# Side-chain substitutions in a minibinder against a staphylococcal DHHA1 domain-containing protein

This site on a DHHA1 domain-containing protein from Staphylococcus posed a problem of mixed chemistry. Its strands and loops placed hydrophobic side chains beside both acidic and basic ones, and a 65-residue minibinder had to accommodate them all. All structures and binding effects described here were predicted, not measured.

Target sequence: MTDVEEEAAFLAEQVEHFNRERKDIVATITEEAMAMAETKVKKGDLFLLLAKENWHEGVLGIVASKIVETFALPTLILNIDREQNHAKGSARSIDQVSMFEILSAHQELTR

Starting binder sequence: QNENEIEIDPEVEEALFAIAKELKGADRKEVVKQFESALDDIKEVSPDIRKELEKIFKKVIKALQ

Computed backbone of the complex, before any changes:
């Protein structure tokens, strides 16, 4: 095996390691966020604010998208960092047939 | 120096304005209700974050005027 082939194999393994680690982080956070979202949906919430400590901020946009795909509600996901005293997060809205149209249809049904 | 100050990312405030705009025309009272419901769960995670988010929610609601 040449030195070039060894470097290529090493780099490929590093990329695969990062991909697996990121997938695991996303899956873990998504499972937690899904459980929280289900509770809020059962309460009748039309806006999902999901906040927790120690969520990886780099993946919250992906998690928010998965929540919106599942529940069709606008979602804001926050990581709370007590050491830095801040909250950061990502939001995803539903499409252009937006929360406004959903609420308008609901109001007609309750007439 | 504010020892208990918690910083909320400005992108969070922008997101809340966007969500509120989608609700503004029909249901200002509904926006208030939805924000209050969301705040109830935050207090168990961080009372300080809840307090700062409440300030932002009030700012967003005032701007819907």
């Amino acid at each position: 095996m040449t030195d070039v082939e060894e470097e290529a194999a090493f780099l490929a393994e590093q990329v695969e390691h990062f991909n697996r680690e990121r997938k695991d982080i996303v899956a873990t956070i998504t499972e937690e966020a899904m459980a929280m979202a289900e509770t809020k949906v059962k309460k009748g919430d039309l806006f999902l604010l999901l906040a927790k400590e120690n969520w990886h901020e780099g993946v919250l946009g992906i998690v928010a998208s998965k929540i919106v795909e599942t529940f069709a509600l606008p979602t804001l996901i926050l990581n709370i960092d007590r050491e830095q005293n801040h909250a950061k997060g990502s939001a995803r809205s539903i499409d252009q047939v937006s929360m406004f149209e959903i609420l308008s249809a609901h109001q007609e049904l309750t007439r | 120096q504010n020892e208990n100050e918690i910083e909320i990312d400005p992108e969070v405030e922008e997101a809340l304005f966007a969500i509120a705009k989608e609700l503004k025309g029909a249901d200002r009272k509904e926006v208030v209700k939805q924000f209050e419901s969301a705040l109830d769960d935050i207090k168990e995670v961080s009372p300080d974050i809840r307090k700062e988010l409440e300030k932002i929610f009030k700012k967003v609601i005032k701007a819907l005027q």

All substitutions were in the binder. Each mutant was built on and compared with the template, the best design up to that point, which changed only where stated.

## E22K, L23M and S37V

In helix 1, Glu22 packed against target Met99 and Leu23 had no steady partner; in helix 2, Ser37 hydrogen-bonded to target Asp45. The predicted effect on binding was neutral. Lys22 formed a salt bridge with target Asp95, while Met23 and Val37 only grazed the target. The lost hydrogen bond may have offset the new ion pair.

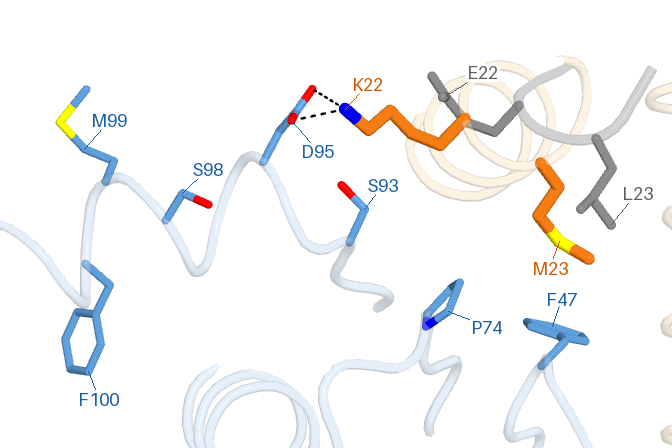
E22K and L23M near target Phe47, Pro74, Asp95 and Met99, with old side chains gray, new ones orange and target residues blue. Dashes in these pictures mark polar contacts in a single prediction; some don't hold up in repeat predictions, and the text doesn't count them.

## E5Q, L16K and I49V

Glu5 brushed target Asn85, Leu16 lay against target Phe47 and Leu76, and Ile49 in helix 3 covered target Ile80, His86 and Ala87. Model output indicated impaired binding. The pose shifted, Lys16 found no steady partner, and Val49 retained only target His86. A charge facing a hydrophobic patch and a shortened side chain were both plausible causes.

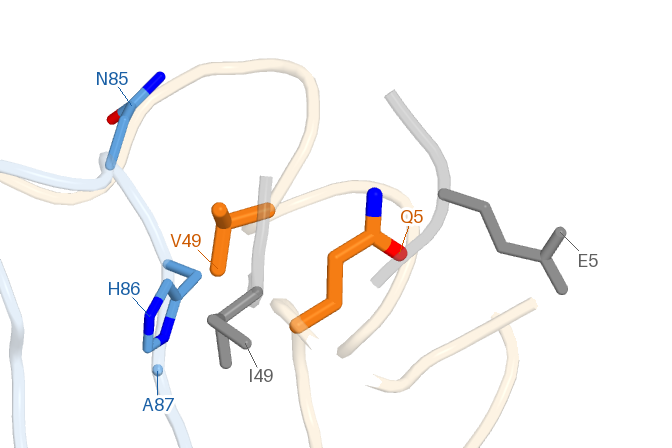
I49V and E5Q near target Asn85, His86 and Ala87, with the old binder superposed on the new pose.

## E22D, I49V and L53K

Glu22 rested on target Met99 and Ile49 on target Ile80, His86 and Ala87, while Leu53 skimmed target Leu78. This mutant was predicted to bind less avidly than the template. It could not be placed reliably, so contacts offered no explanation, although I49V had also appeared in the preceding mutant.

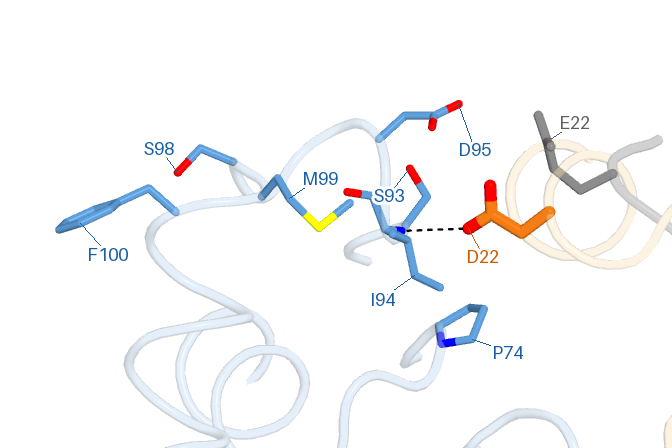
E22D near target Pro74, Asp95 and Met99.

## E11Y, Q34W and V45R

Glu11 grazed target Gly89. Gln34 packed against target Asp45 and Leu46 and hydrogen-bonded to the latter's backbone, and Val45 lay on target Ile80. By the model's reckoning, the mutant was a weaker binder. Tyr11 reached target Ala91, but Trp34 bonded to the backbone of target Gly44 instead, Arg45 left target Ile80, and binder Val12 left target Leu78. The lost nonpolar packing may have outweighed the gains.

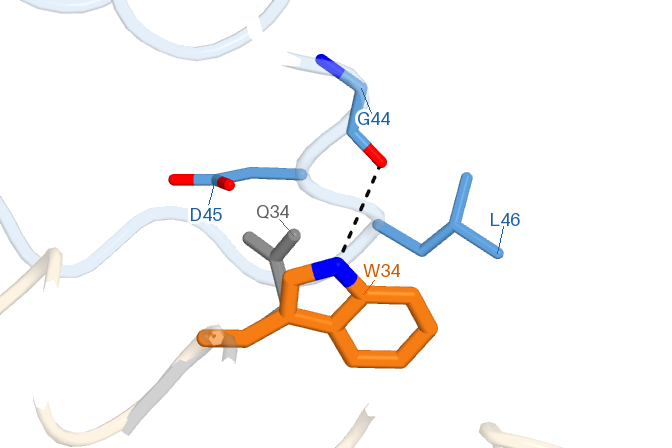
Q34W beside target Gly44, Asp45 and Leu46, with the old binder superposed on the new pose.

## E7S, D9L and Q34K

Glu7 and Asp9, in the N-terminal loop, paired backbone to backbone with a target strand at Asn85 and Ala87, and packed against target His86 and Lys88, respectively. Gln34 bonded to the backbone of target Leu46. Our model estimated that the substitutions diminished binding. No dependable pose emerged, leaving the cause unresolved.

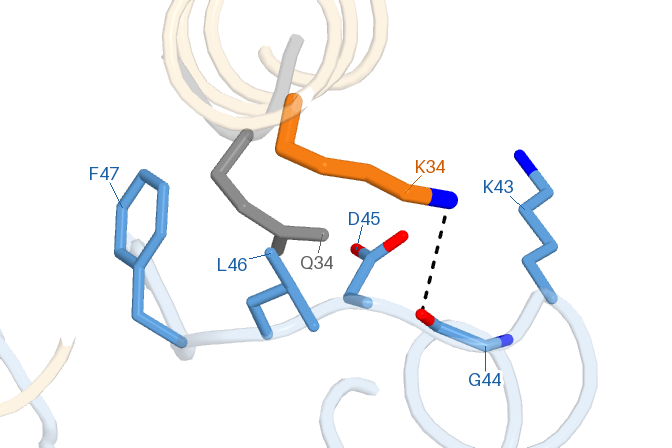
Q34K near target Lys43, Asp45, Leu46 and Phe47.

## E7M, D9W and Q34Y

Glu7 and Asp9 held the target strand around Ala87, and Gln34 held the target loop at Leu46. The computed effect on binding was detrimental. Met7 and Trp9 preserved the strand pairing, while Tyr34, like tryptophan earlier, bonded to the backbone of target Gly44. That switch, or the removal of an acid near target Lys88, may have been costly.

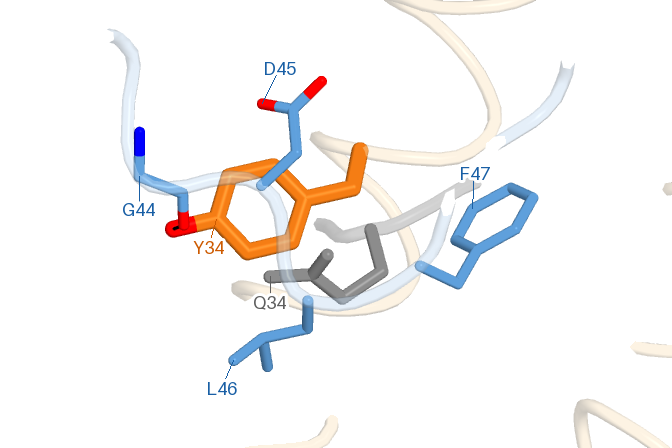
Q34Y beside target Gly44, Asp45, Leu46 and Phe47.

## D27A, E30D and S46T

Asp27 had no steady partner, Glu30 brushed target Leu46, and Ser46 grazed target Ile80 and Arg82. Model output indicated essentially unaltered binding. Thr46 packed against target Arg82 and hydrogen-bonded to target Asn85, while Ala27 and Asp30 made no lasting contact. These peripheral adjustments apparently mattered little in sum.

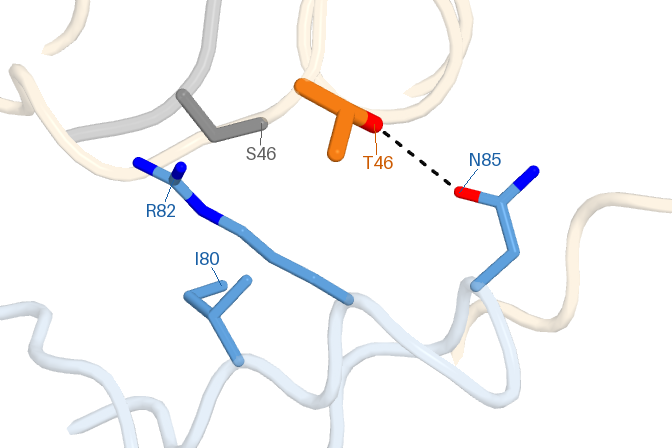
S46T near target Ile80, Arg82 and Asn85.

## E7P, I8N and E22M

Glu7 paired with the target strand, Ile8 skimmed target Ala87, and Glu22 touched target Met99. The mutant was expected to bind less avidly than the template. The pose shifted, with Met22 against target Ser93 and Asp95, and positions 7 and 9 both lost their strand hydrogen bonds. Proline lacks a backbone NH, which probably disrupted the pairing.

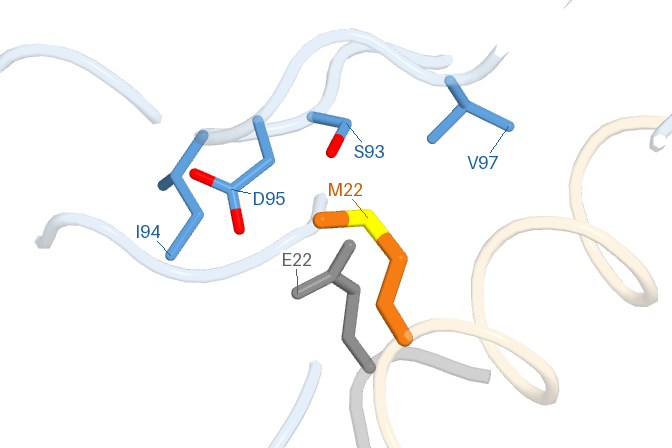
E22M near target Ser93, Ile94 and Asp95, with the old binder superposed on the new pose.

## E7R, A38D and I49M

Glu7 lay on target His86, Ala38 on target Phe47 and Leu49, and Ile49 on target Ile80, His86 and Ala87. By the model's reckoning, this mutant was a stronger binder, and it became the template.

Arg7 kept the strand pairing, and the longer, flexible Met49 additionally reached target Asn85. Asp38 replaced binder Asp41 as the salt-bridge partner of target Lys40, despite lying near target Asp45. Helix 1 also gained packing on target Leu76, Lys88 and Ala91. A closer overall fit seemed likely, but no single substitution could be credited.

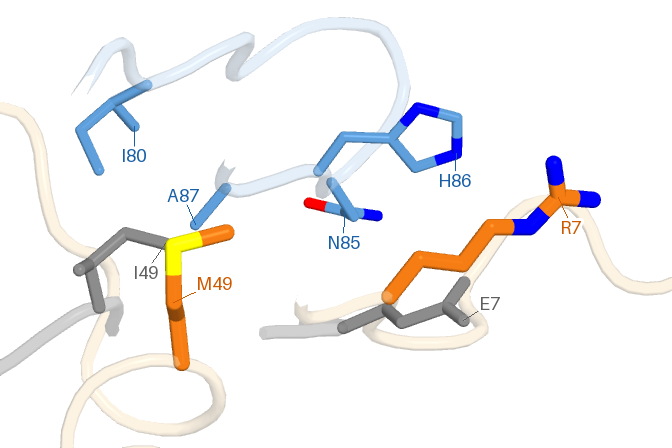
I49M and E7R against target Ile80, Asn85, His86 and Ala87.

## A15K, L23W and L39I

In the new template, Ala15 rested on target Ala91, Leu23 covered target Leu46 and Phe47, and Leu39 grazed target Leu49. Our model estimated that the substitutions reduced binding. Ile39 packed against target Leu49, but Lys15 approached the like-charged target Arg92, Trp23 lost target Leu46, and binder Ile19 lost target Phe47 and Leu76. Repulsion and added bulk may have unseated helix 1.

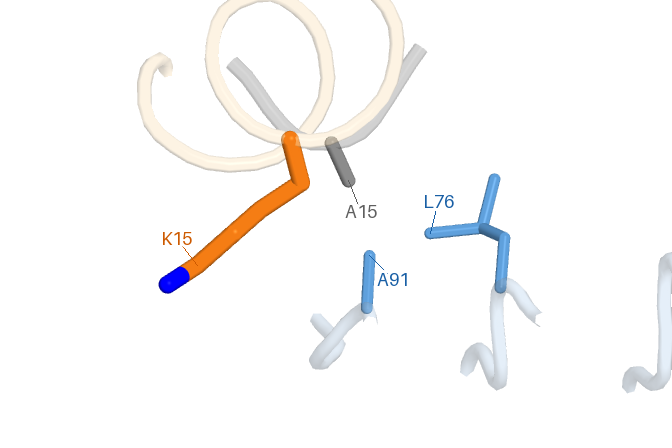
A15K beside target Leu76 and Ala91.

## D9E, E22W and Q34W

Asp9 packed against target Lys88. Glu22 now lay on target Pro74, Ser93 and Ile94 and bonded to the backbone of target Ile94 and Asp95, while Gln34 bonded to that of target Leu46 and Phe47. The predicted effect on binding was strongly detrimental.

Glu9 kept its pairing and Trp22 spread as far as target Met99 and Ile102, but neither tryptophan retained the backbone bonds. Helix 1 also lost its recently gained packing, suggesting that the large rings displaced it.

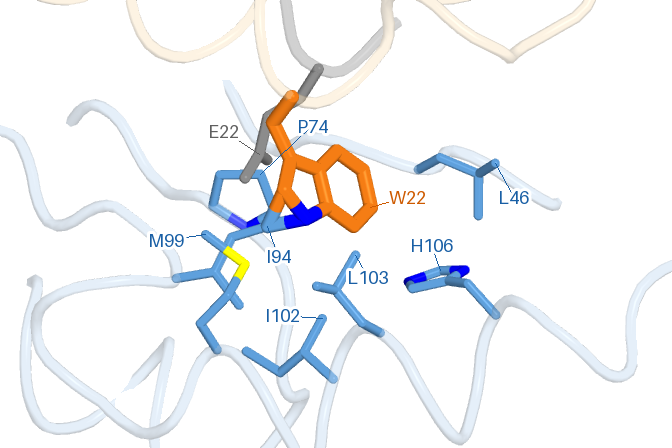
E22W among target Leu46, Pro74, Ile94, Met99 and Ile102.

## R7N, F35Y and D38L

Arg7 packed against target His86, Phe35 against target Phe47 and Leu49, and Asp38 paired with target Lys40. Model output pointed to impaired binding. Tyr35 kept the same partners, but Asn7 lost target His86 despite intact backbone pairing, and Leu38 could not form the salt bridge. Either loss could have contributed.

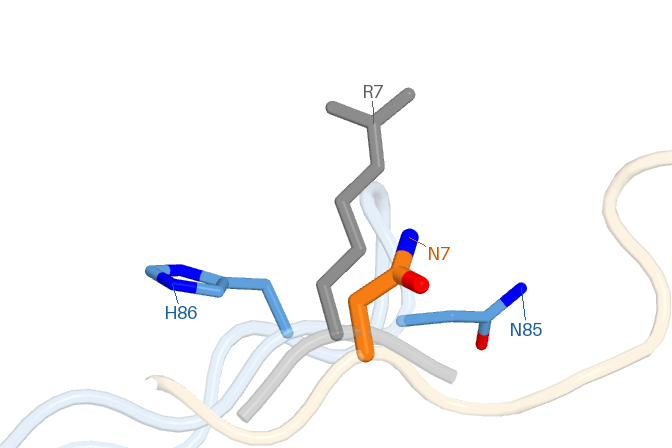
R7N beside target Asn85 and His86.

## D41S

Asp41, at the end of helix 2, only brushed target Lys43. The mutant was predicted to bind about as well as the template. Ser41 had no steady partner. With binder Asp38 already engaging target Lys40, this acid was probably dispensable.

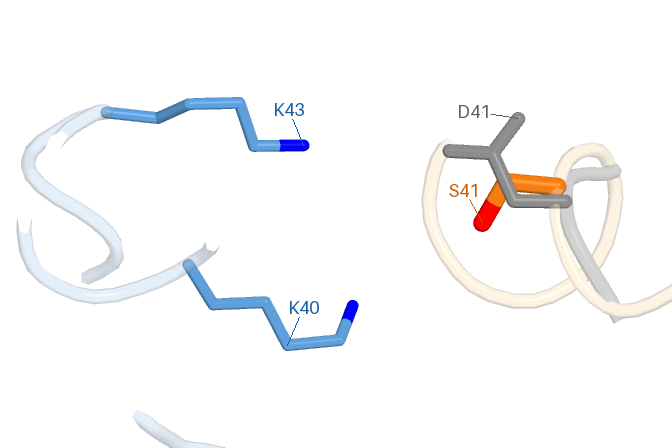
D41S near target Lys40 and Lys43.

## A18I

Ala18, in helix 1, made no steady contact with the target. By the model's reckoning, the mutant was a stronger binder, and it was carried forward as the template. Ile18 packed against target Ala91, Ser93 and Gln96, and binder Ala15 and Ile19 gained contacts, although binder Leu16 left target Leu76. The branched hydrocarbon probably filled space that a methyl group could not. Here the predicted gain belonged to one substitution.

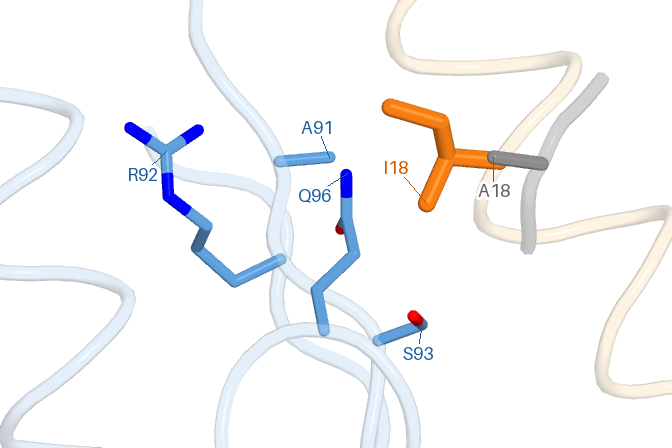
A18I against target Ala91, Arg92, Ser93 and Gln96.

## Q1S, I6V and E22A

Gln1 had no steady partner, and Ile6 grazed target Asn85. Glu22 contacted target Pro74, Ser93 and Ile94, but its backbone-directed hydrogen bonds held it near the like-charged target Asp95. Our model estimated that the substitutions boosted binding, and the mutant became the template.

Ser1 and Val6 remained peripheral, Ala22 touched only target Pro74, and binder Ile18 traded target Ser93 for Arg92. Removing repulsion without adding bulk may have helped, since lysine, methionine and tryptophan had also removed the acid in mutants without predicted gains. None of these changes was tested alone.

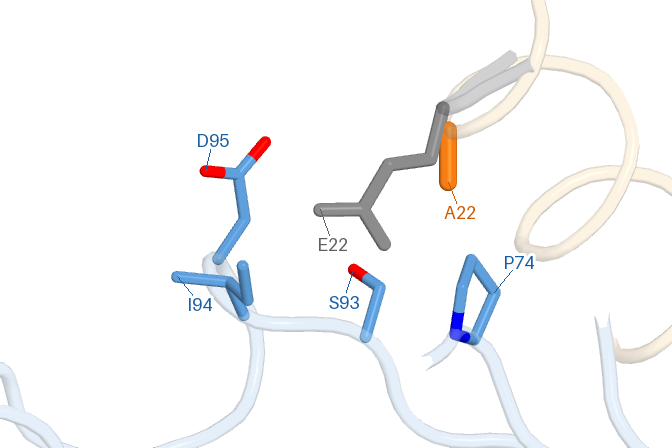
E22A near target Pro74, Ser93, Ile94 and Asp95.

## E3A, E30R and K43E

Glu3 lacked a steady partner, Glu30 skimmed target Leu46, and binder Lys43 skimmed target Arg82. The computed effect on binding was neutral. Arg30 packed against target Leu46, but Glu43 formed no salt bridge with target Arg82. These charges probably remained too exposed to matter.

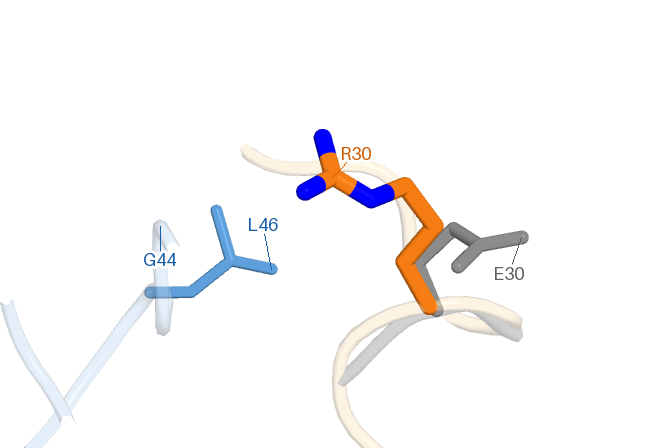
E30R near target Gly44 and Leu46.

## E5M

Glu5 lightly touched target Gln84 and Asn85. Model output showed no appreciable change in binding. Met5 made the same glancing contacts, apparently finding no surface against which to bury its side chain.

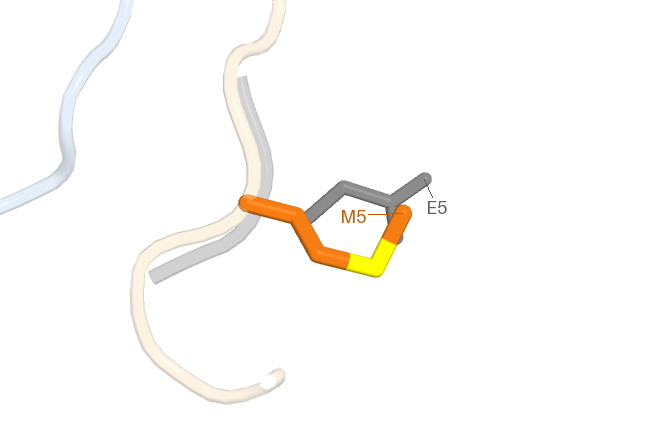
E5M, with no target residue close enough to be drawn.

## E44R

Glu44, in the loop after helix 2, packed against target Ile80 and the like-charged target Glu53. The mutant was expected to bind about as avidly as the template. Arg44 formed a salt bridge with target Glu53 and a backbone hydrogen bond to target Arg82, but left target Ile80. Lost packing and the cost of desolvation may have cancelled the benefit.

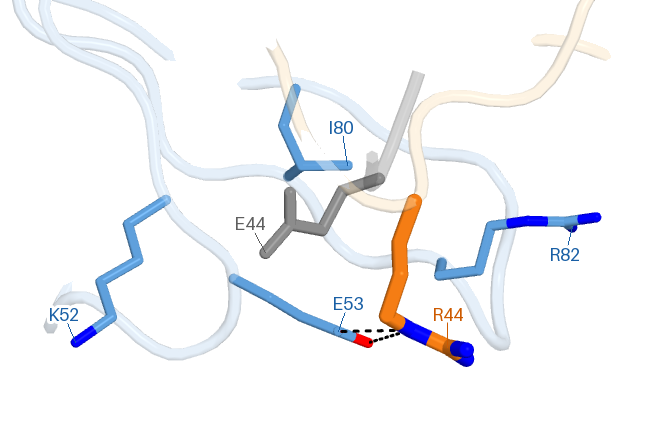
E44R among target Lys52, Glu53, Ile80 and Arg82.

## V6A

Val6 made only slight contact with target Asn85. By the model's reckoning, the mutant was as good a binder as the template. Ala6 grazed the same residue, suggesting that side-chain size mattered little here.

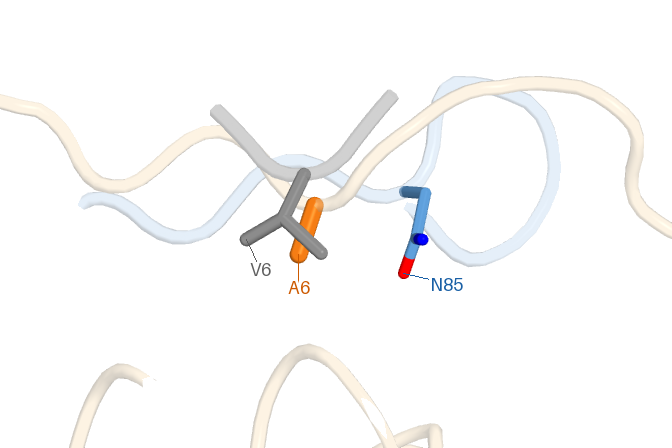
V6A near target Asn85.

## The final design

The best design carried Q1S, I6V, E7R, A18I, E22A, A38D and I49M. It was predicted to bind far better than the starting design, with a confidently modelled interface.

Final binder sequence: SNENEVRIDPEVEEALFIIAKALKGADRKEVVKQFESDLDDIKEVSPDMRKELEKIFKKVIKALQ

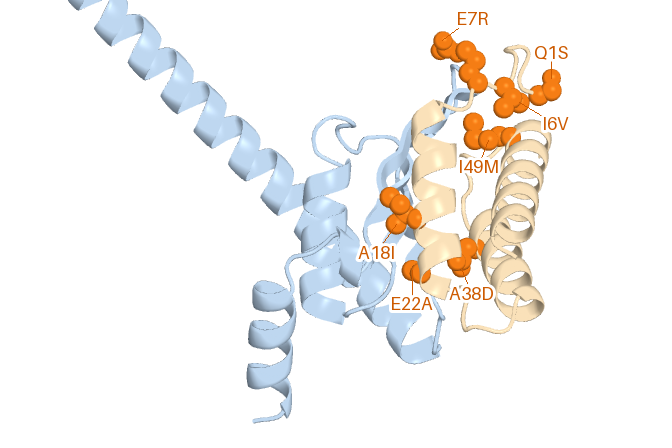
The final complex, with the target pale blue, the binder pale orange and side chains that differ from the start as orange spheres.

## What the predictions favored

The predictions favored backbone pairing of binder Arg7 and Asp9 with the target strand at Asn85 and Ala87, with binder Met49 covering target Ile80 and His86. They also favored a nonpolar face on helix 1: Val12 on target Leu78, a small Ala15 and a larger Ile18 at target Ala91, Ile19 and Leu23 around target Phe47 and Pro74, and a small, uncharged residue at position 22. In helix 2 and the following loop, Phe35, Leu39 and Ile42 covered target Leu49, Gln34 bonded to the backbone of target Leu46 and Phe47, and Asp38 paired with target Lys40.

Mutants with weaker predicted binding included those with proline at binder position 7, lysine at 15 or 16, tryptophan at 22 or 23, valine at 49, or any tested replacement of Asp9 or Gln34. These are best avoided, although each was tested only alongside other substitutions. New salt bridges at the rim brought no predicted gain, whereas the one improvement traced to a single substitution came from added hydrophobic packing.